# Side-chain edits in an antibody Fv against a DUF5615 protein

The target is a bacterial DUF5615 domain-containing protein: MKLLADENVHTGIIRGVRKAGYDIVFVPDIGFAGCDDKTILDYAKKHCLILLSGDKDFGCLIEFGTLWGRGKVILLRYRLINIDRVVKDIIKLLAQEKESFEDATSLIIVLSESGYRIHRQPARKR

The starting Fv, with its heavy chain (HC) and light chain (LC) each numbered sequentially: VH: QITLKESGPTLVKPTQTLTLTCTFSGFSFDTSNASISWIRQPPGKALEWLASILWGGDKNYNPSLKSRLTVTKDTSKNQVVLTMTNMDPVDTATYYCARFEERKLDYWGQGTLVTVSS VL: DIQMTQSPSSLSTSVGDRVTITCRASQDIKKYLAWYQQKPGKAPKLLIYDASTLQSGVASRFSGSGSGTDFTFTISSLQPEDVATYFCQQVYLLSWTFGQGTKLEIK

Predicted structure:
């Protein structure tokens, strides 16, 4: 599994996830800082990347169907950022839901201090 | 050691197509998320970004020049090729290739001066 | 396009002096700004990225600050080898743009 972190994800989280053995790309590191959410999602889908985002508006766009079917997303909804805890939670999520990430065409997961919840949509082309 | 070097013609006539090759070593697209960017600098003037090509083959072009530019890569040779059509004397500049990684252009080639003249 | 305006366009000062160069972006670029040094006939050399982070191997007399639209580059004590042109660059939004440069000379 490979990840793409948007510009709002703390670089400490990115380093921690990478240290745990996951390939993770930071959007500004590839020159896409300031790009709109559609462009970032399309890049993630093209390259089979799981998008990691803290952007509240991003989740709203997916829920209203504007970006539905465009990829797999982990939304970070922490009130207080503890970098080590967030990294641990992400690694646990990726391990526990490996098959969900591999099987889904579109997948939304909301991750917070209280755990995670999955918004799954069936494949549209059946 | 990371190096980049530009090669190609130094003199081009107006309306001709310029083709420049960037050959790099010390990193590869297979092992990094780097991209290669082309930047030019007319004599005594500011730098101007032209195009970039990313690890995965994604391409970005300066919108004002997009119709004239093509960038391609050959990963097996560690090369990136810039093509710029319909050259004009105002395109006379030093052309650089540079590596973009981690929000910065950290390694640059020495540059090659391309003169567009009748 | 995001315009990058540098000032001054040229500066002449003495060895040991503090040098300050400013760069203004036409819109908010957060911290995504780099500073480069270019000597005659040479490619630019990266000094600073993320507005204030010193590139590995760059002398500690160089520093940067700012965020949003207003950025400052400082040489704490000018050395003879610092004679060059200095450029800022935004890396926030494509198309990336550079400042016009500041030519630094010694009196």
């Amino acid at each position: 599994m490979k990840l793409l972190a948007d510009e709002n994800v703390h670089t400490g989280i990115i380093r921690g996830v990478r240290k745990a053995g996951y390939d993770i790309v930071f959007v500004p590191d590839i020159g896409f800082a300031g790009c709109d959410d559609k462009t970032i999602l399309d890049y993630a889908k093209k390259h089979c990347l799981i998008l990691l985002s803290g952007d509240k508006d991003f989740g709203c766009l997916i829920e209203f169907g504007t970006l539905w079917g465009r990829g797999k997303v982990i939304l970070l909804r922490y009130r207080l950022i503890n970098i080590d805890r967030v990294v641990k939670d992400i690694i646990k999520l990726l391990a526990q839901e490996k098959e969900s990430f591999e099987d889904a065409t579109s997948l939304i997961i909301v991750l917070s201090e209280s755990g995670y919840r999955i918004h799954r949509q069936p494949a549209r082309k059946r | 050691q990371i190096t980049l070097k530009e090669s190609g013609p130094t003199l081009v006539k107006p309306t001709q197509t310029l083709t420049l090759t960037c050959t790099f070593s010390g990193f590869s697209f297979d092992t990094s998320n780097a991209s290669i960017s082309w930047i030019r600098q007319p004599p005594g003037k500011a730098l101007e970004w032209l195009a970039s090509i990313l690890w995965g083959g994604d391409k970005n072009y300066n919108p004002s020049l997009k119709s004239r530019l093509t960038v391609t890569k050959d990963t097996s040779k560690n090369q990136v090729v810039l093509t710029m059509t319909n050259m004009d004397p105002v395109d006379t500049a030093t052309y650089y290739c540079a590596r973009f990684e981690e929000r910065k252009l950290d390694y640059w080639g020495q540059g090659t001066l391309v003169t567009v003249s009748s | 396009d995001i315009q990058m305006t540098q000032s001054p366009s040229s500066l002449s000062t003495s060895v040991g002096d503090r040098v300050t160069i400013t760069c203004r972006a036409s819109q908010d670029i957060k911290k995504y700004l780099a500073w480069y040094q270019q000597k005659p006939g040479k490619a630019p050399k990266l000094l600073i990225y993320d507005a204030s982070t010193l590139q590995s191997g760059v002398a500690s007399r160089f520093s940067g600050s700012g965020s949003g639209t207003d950025f400052t580059f400082t040489i704490s004590s000018l050395q003879p080898e610092d004679v060059a042109t200095y450029f800022c660059q935004q890396v926030y939004l494509l198309s990336w743009t550079f400042g016009q440069g500041t030519k630094l000379e010694i009196k």

All structures and binding effects here are computed rather than measured, and could be mistaken.

Variant 1. The edit is HC Phe100 to Asn in CDR-H3, where the phenyl ring rests on target Ile30 and Gly31. Benchmarked against the parent sequence, here the starting design, the variant ranks far lower for predicted binding and is set aside. It has no reliable bound structure, but a small polar amide probably cannot replace the ring's broad nonpolar face.

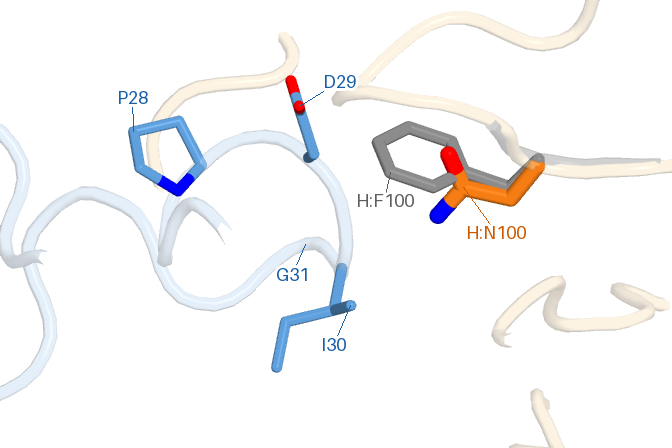
HC Phe100 (gray) to Asn (orange), overlaid on the parent's pose, with target Pro28, Asp29, Ile30 and Gly31 in blue. Dashes in these pictures mark polar contacts in a single prediction; some don't hold up in repeat predictions, and the text doesn't count them.

Variant 2. LC Leu93 to Gly removes a CDR-L3 side chain that lies against target Gly34. Per the model, this probably enhances recognition of the target, and the edit enters the parent sequence. LC Gly93 makes a backbone-to-backbone hydrogen bond with target Ala33. Glycine's small size and flexibility likely let the two main chains meet.

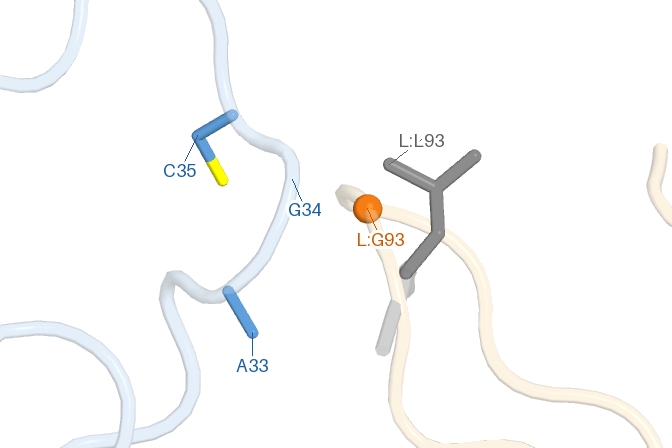
LC Leu93 to Gly, beside target Ala33, Gly34 and Cys35.

Variant 3. HC Gly56 to Thr adds a side chain in CDR-H2, where glycine only grazes target His47. Binding rises, per the model, and the edit is carried forward. The threonine packs against His47, and neighboring HC Trp55 gains packing against target Ile30. Either contact could contribute to the improvement.

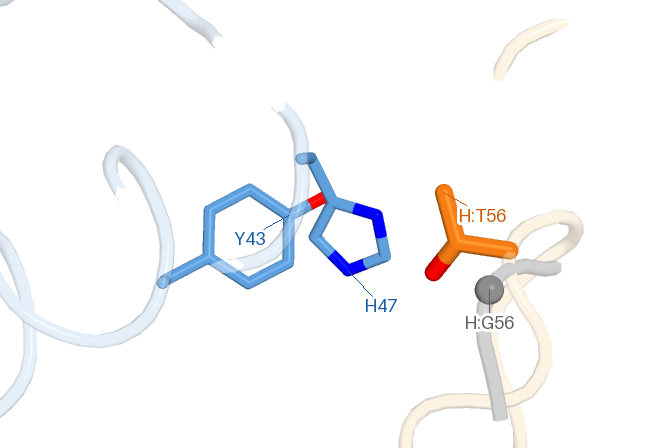
HC Gly56 to Thr, with target Tyr43 and His47.

Variant 4. HC Asn60 to Pro alters a CDR-H2 residue that just brushes target Phe32. Following this edit, the target is predicted to be bound far worse than by the parent sequence, which stays unchanged. No dependable pose emerges. Proline restricts the backbone and lacks asparagine's hydrogen-bonding side chain, so it may disturb the loop's shape.

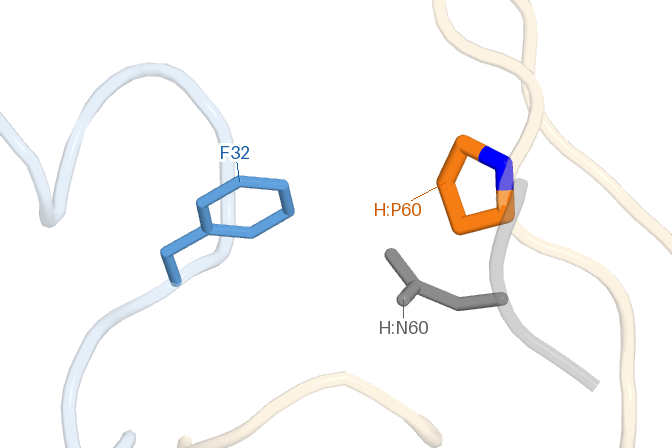
HC Asn60 to Pro, near target Phe32.

Variant 5. HC Leu54 to Tyr enlarges a CDR-H2 residue nestled among target Ile30, Phe32 and Tyr43. With this edit applied, binding is expected to go down sharply, so leucine stays. Of those three partners, tyrosine packs against only Phe32. Its long, rigid ring and polar tip probably fit this hydrophobic patch poorly.

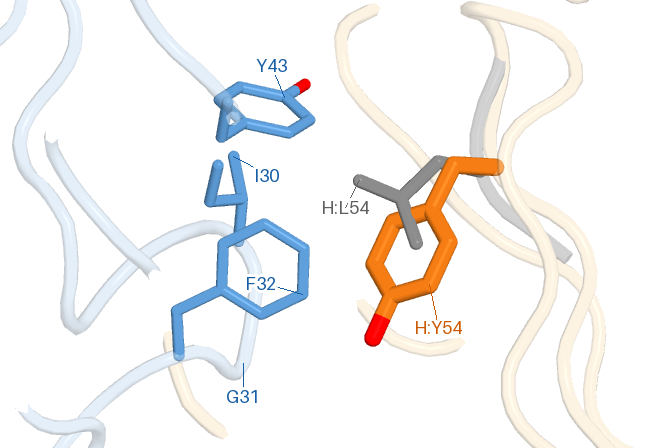
HC Leu54 to Tyr, with target Ile30, Gly31, Phe32 and Tyr43.

Variant 6. LC Lys30 to His replaces the CDR-L1 residue that forms a salt bridge with target Glu7. The edit leaves the binder's predicted hold about as it was and is not kept. Histidine makes no consistent target contact. The bridge therefore seems to add little, as is common when water competes for charged groups.

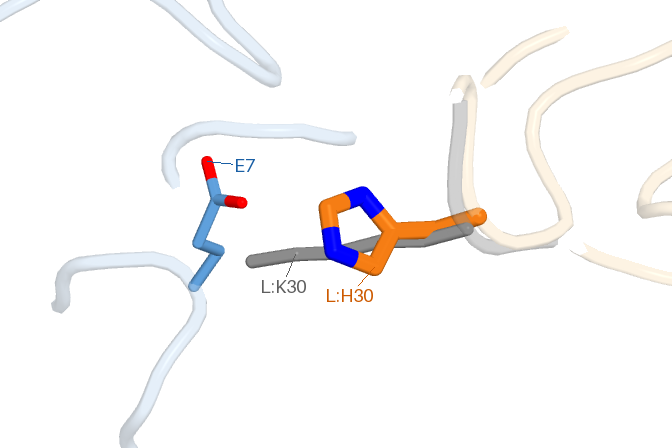
LC Lys30 to His, with target Glu7.

Variant 7. HC Leu54 to Trp revisits the leucine that contacts target Ile30, Phe32 and Tyr43. Compared with the parent sequence, the variant ranks far lower for predicted binding and is dropped. The model cannot place it with confidence. Taken with the tyrosine result, this suggests a space that suits a branched aliphatic group but is too tight for a large ring.

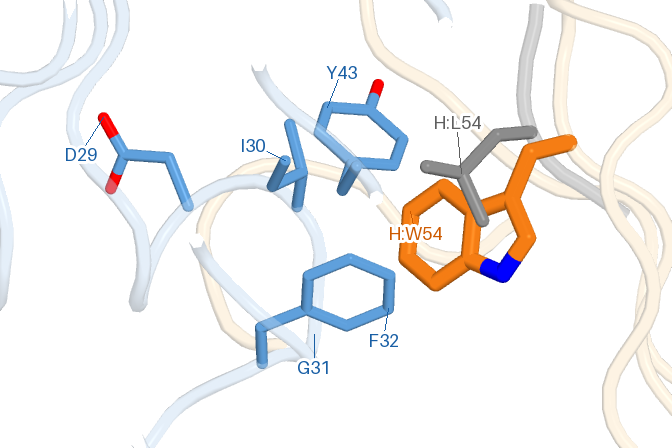
HC Leu54 to Trp, with target Ile30, Phe32, Tyr43 and nearby residues.

Variant 8. LC Tyr92 to Trp swaps the CDR-L3 ring that covers target Ala33 and Gly34. Per the model, recognition probably remains about the same, and the parent sequence keeps tyrosine. Tryptophan covers the same two residues, while HC Arg103 loses its packing against target Asp29. Either flat ring seems able to lie along this stretch of target loop.

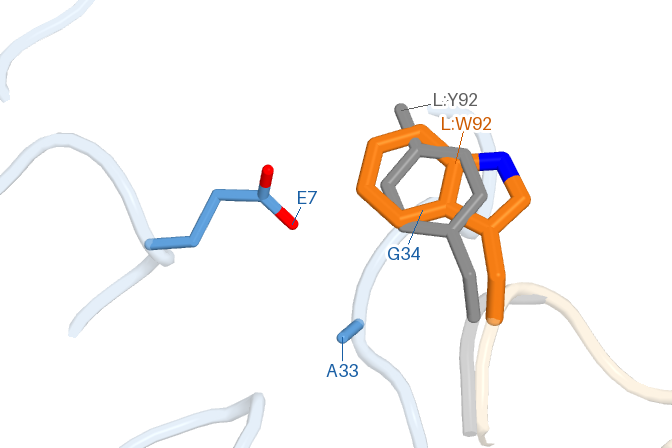
LC Tyr92 to Trp, beside target Glu7, Ala33 and Gly34.

Variant 9. HC Asn60 to Leu puts a hydrophobic group where asparagine lightly touches target Phe32. Modelled binding drops, so asparagine remains. Leucine does pack against Phe32, but HC Arg103 again loses its packing against target Asp29, a loss tolerated in variant 8. These contacts do not explain the decline; perhaps asparagine supports the loop in a way neither leucine nor proline can.

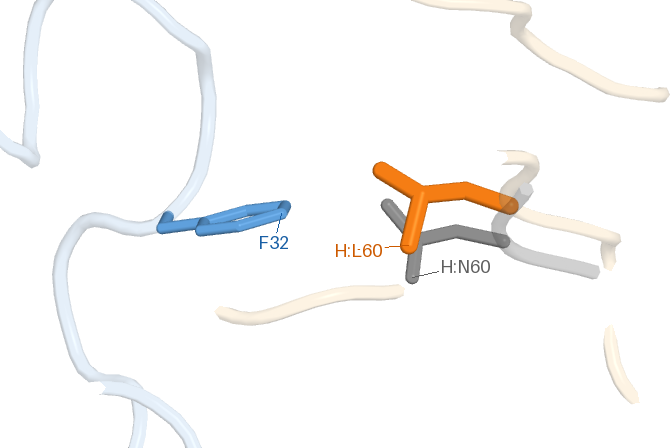
HC Asn60 to Leu, near target Phe32.

Variant 10. LC Tyr92 to Thr shortens the side chain lying over target Ala33 and Gly34. After this edit, the target is expected to be bound worse than by the parent sequence, which is retained. Threonine only skims Ala33. Since tryptophan is tolerated here, the likely requirement is a broad aromatic surface, which a short hydroxyl-bearing residue cannot supply.

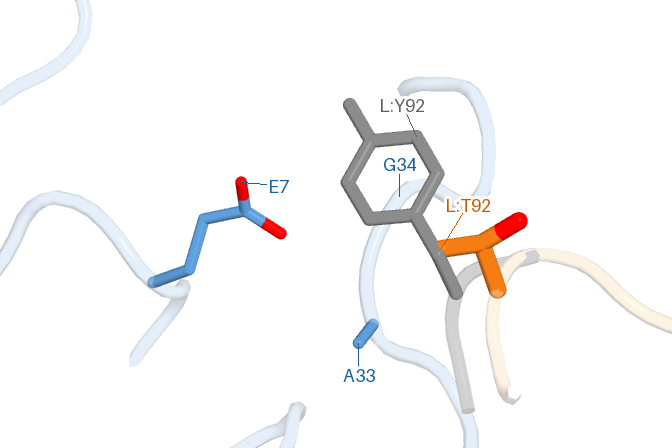
LC Tyr92 to Thr, with target Glu7, Ala33 and Gly34.

Variant 11. LC Gly93 to Trp changes the residue whose backbone hydrogen-bonds to target Ala33. If this edit is applied, predicted binding goes down steeply, so glycine stays. No trustworthy bound arrangement is found. With glycine ahead of leucine and far ahead of tryptophan, bulk here probably obstructs the close approach of the backbones.

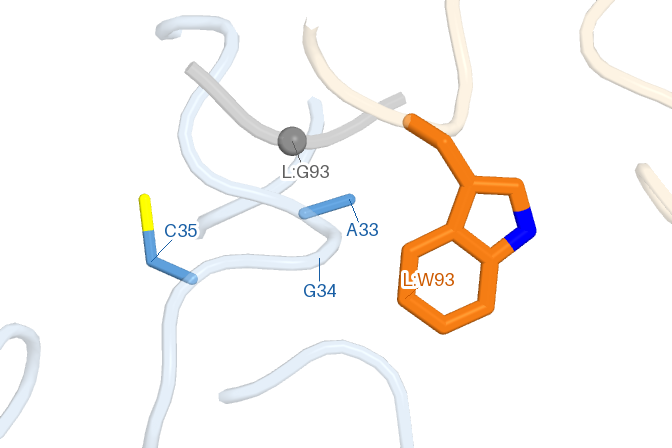
LC Gly93 to Trp, beside target Ala33, Gly34 and Cys35.

Variant 12. HC Arg103 to Tyr replaces a CDR-H3 residue that leans on target Pro28 and Asp29 and forms a salt bridge with the latter. The edit leaves the predicted hold much looser than that of the parent sequence and is discarded. Its contacts are uncertain, but neutral tyrosine cannot pair with Asp29's charge. This bridge may matter more than the one to target Glu7, although arginine's shape could also count.

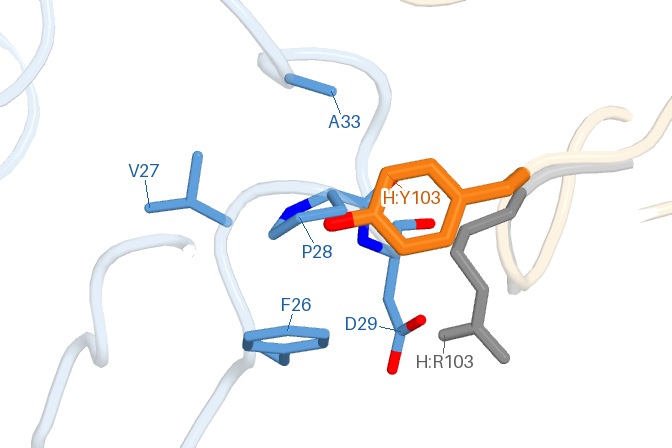
HC Arg103 to Tyr, overlaid on the parent's pose, with target Pro28, Asp29 and nearby residues.

Variant 13. LC Tyr32 to Lys puts a positive charge in CDR-L1, where the ring sits against target Pro28 and Ala33. Set against the parent sequence, the variant ranks far lower for computed binding and is not adopted. Its bound position is unresolved. Aromatic faces stack well on proline, and a flexible charged chain is probably a poor substitute.

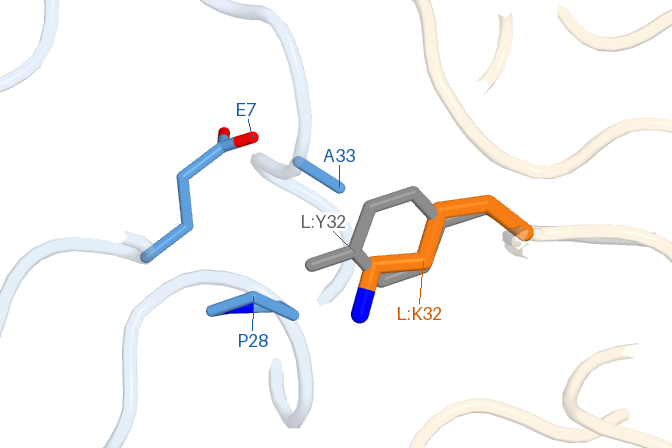
LC Tyr32 to Lys, overlaid on the parent's pose, with target Glu7, Pro28 and Ala33.

Variant 14. LC Tyr32 to Asp brings the opposite charge to the same contact with target Pro28 and Ala33. Per the model, this probably impairs recognition severely, and tyrosine is kept. Again there is no reliable pose. Because both charges fare badly, the simplest inference is that this nonpolar patch needs the ring's packing.

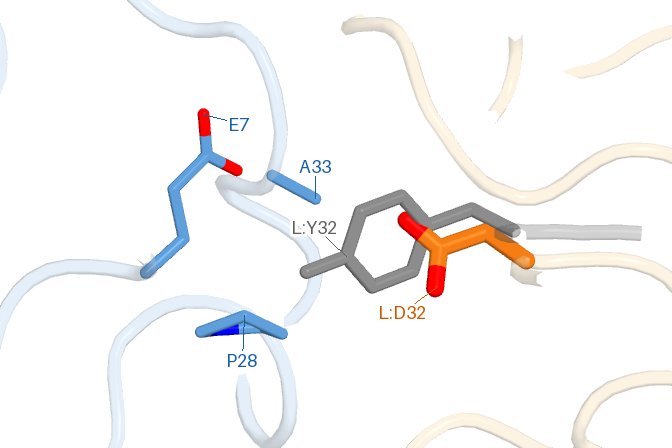
LC Tyr32 to Asp, with target Glu7, Pro28 and Ala33.

Variant 15. HC Trp55 to Tyr trims the CDR-H2 ring that rests on target Ile30. Binding rises, per the model, and the edit joins the parent sequence. Tyrosine makes only glancing contact with target Val25, Ile30 and Tyr43, and HC Arg103 loses its packing against target Asp29 while keeping the salt bridge. The contacts do not account for the gain, though a smaller ring may be easier to accommodate.

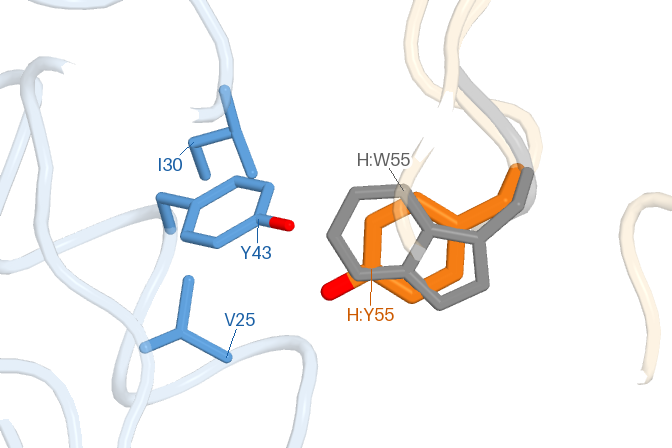
HC Trp55 to Tyr, with target Val25, Ile30 and Tyr43.

Variant 16. LC Lys31 to Gly removes a CDR-L1 side chain with no persistent target contact. Following this edit, the target is predicted to be bound about as well as by the parent sequence, so lysine remains. Glycine makes no lasting contact either, suggesting that this position contributes little to the interface.

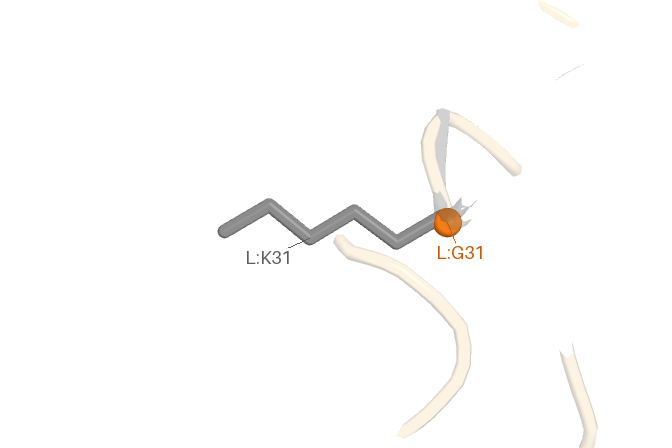
LC Lys31 to Gly, with no target residue near enough to draw.

The best design overall combines LC Leu93 to Gly, HC Gly56 to Thr and HC Trp55 to Tyr. It ranks far above the start for predicted binding, and its interface is modelled with confidence.

Its sequence is: VH: QITLKESGPTLVKPTQTLTLTCTFSGFSFDTSNASISWIRQPPGKALEWLASILYTGDKNYNPSLKSRLTVTKDTSKNQVVLTMTNMDPVDTATYYCARFEERKLDYWGQGTLVTVSS VL: DIQMTQSPSSLSTSVGDRVTITCRASQDIKKYLAWYQQKPGKAPKLLIYDASTLQSGVASRFSGSGSGTDFTFTISSLQPEDVATYFCQQVYGLSWTFGQGTKLEIK

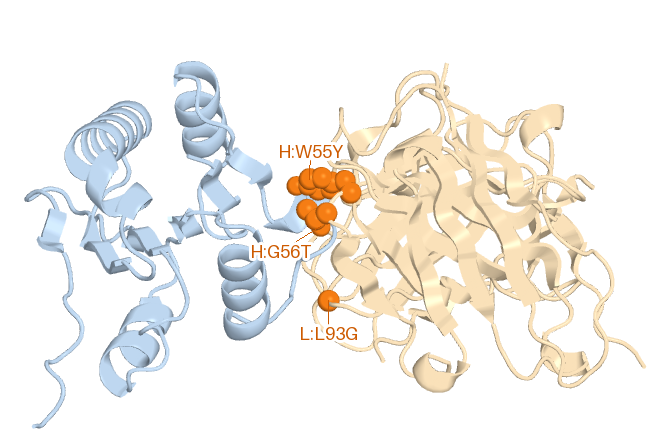
The final complex, with the target pale blue, the binder pale orange and side chains that differ from the start as orange spheres.

The predictions favor a binder that fits closely around target Pro28 through Gly34. They prefer aromatic rings at HC 100, against target Ile30 and Gly31, and at LC 32, against target Pro28 and Ala33. At LC 92, either tyrosine or tryptophan covers target Ala33 and Gly34. HC 54 favors leucine among target Ile30, Phe32 and Tyr43, HC 103 favors arginine opposite target Asp29, and LC 93 favors glycine, with its backbone bond to target Ala33.

Around this core, the model prefers tyrosine at HC 55, threonine at HC 56 against target His47, and asparagine at HC 60. HC Asp58 pairs with target Lys46 and hydrogen-bonds to target His47, and HC Glu102, LC Leu94 and LC Trp96 also make contact, but no variant tests these four. LC 30 and LC 31 tolerate the edits tried.

The predictions argue against large rings at HC 54 or LC 93, small polar or charged replacements for the core aromatics, tyrosine in place of HC Arg103, and proline or leucine at HC 60.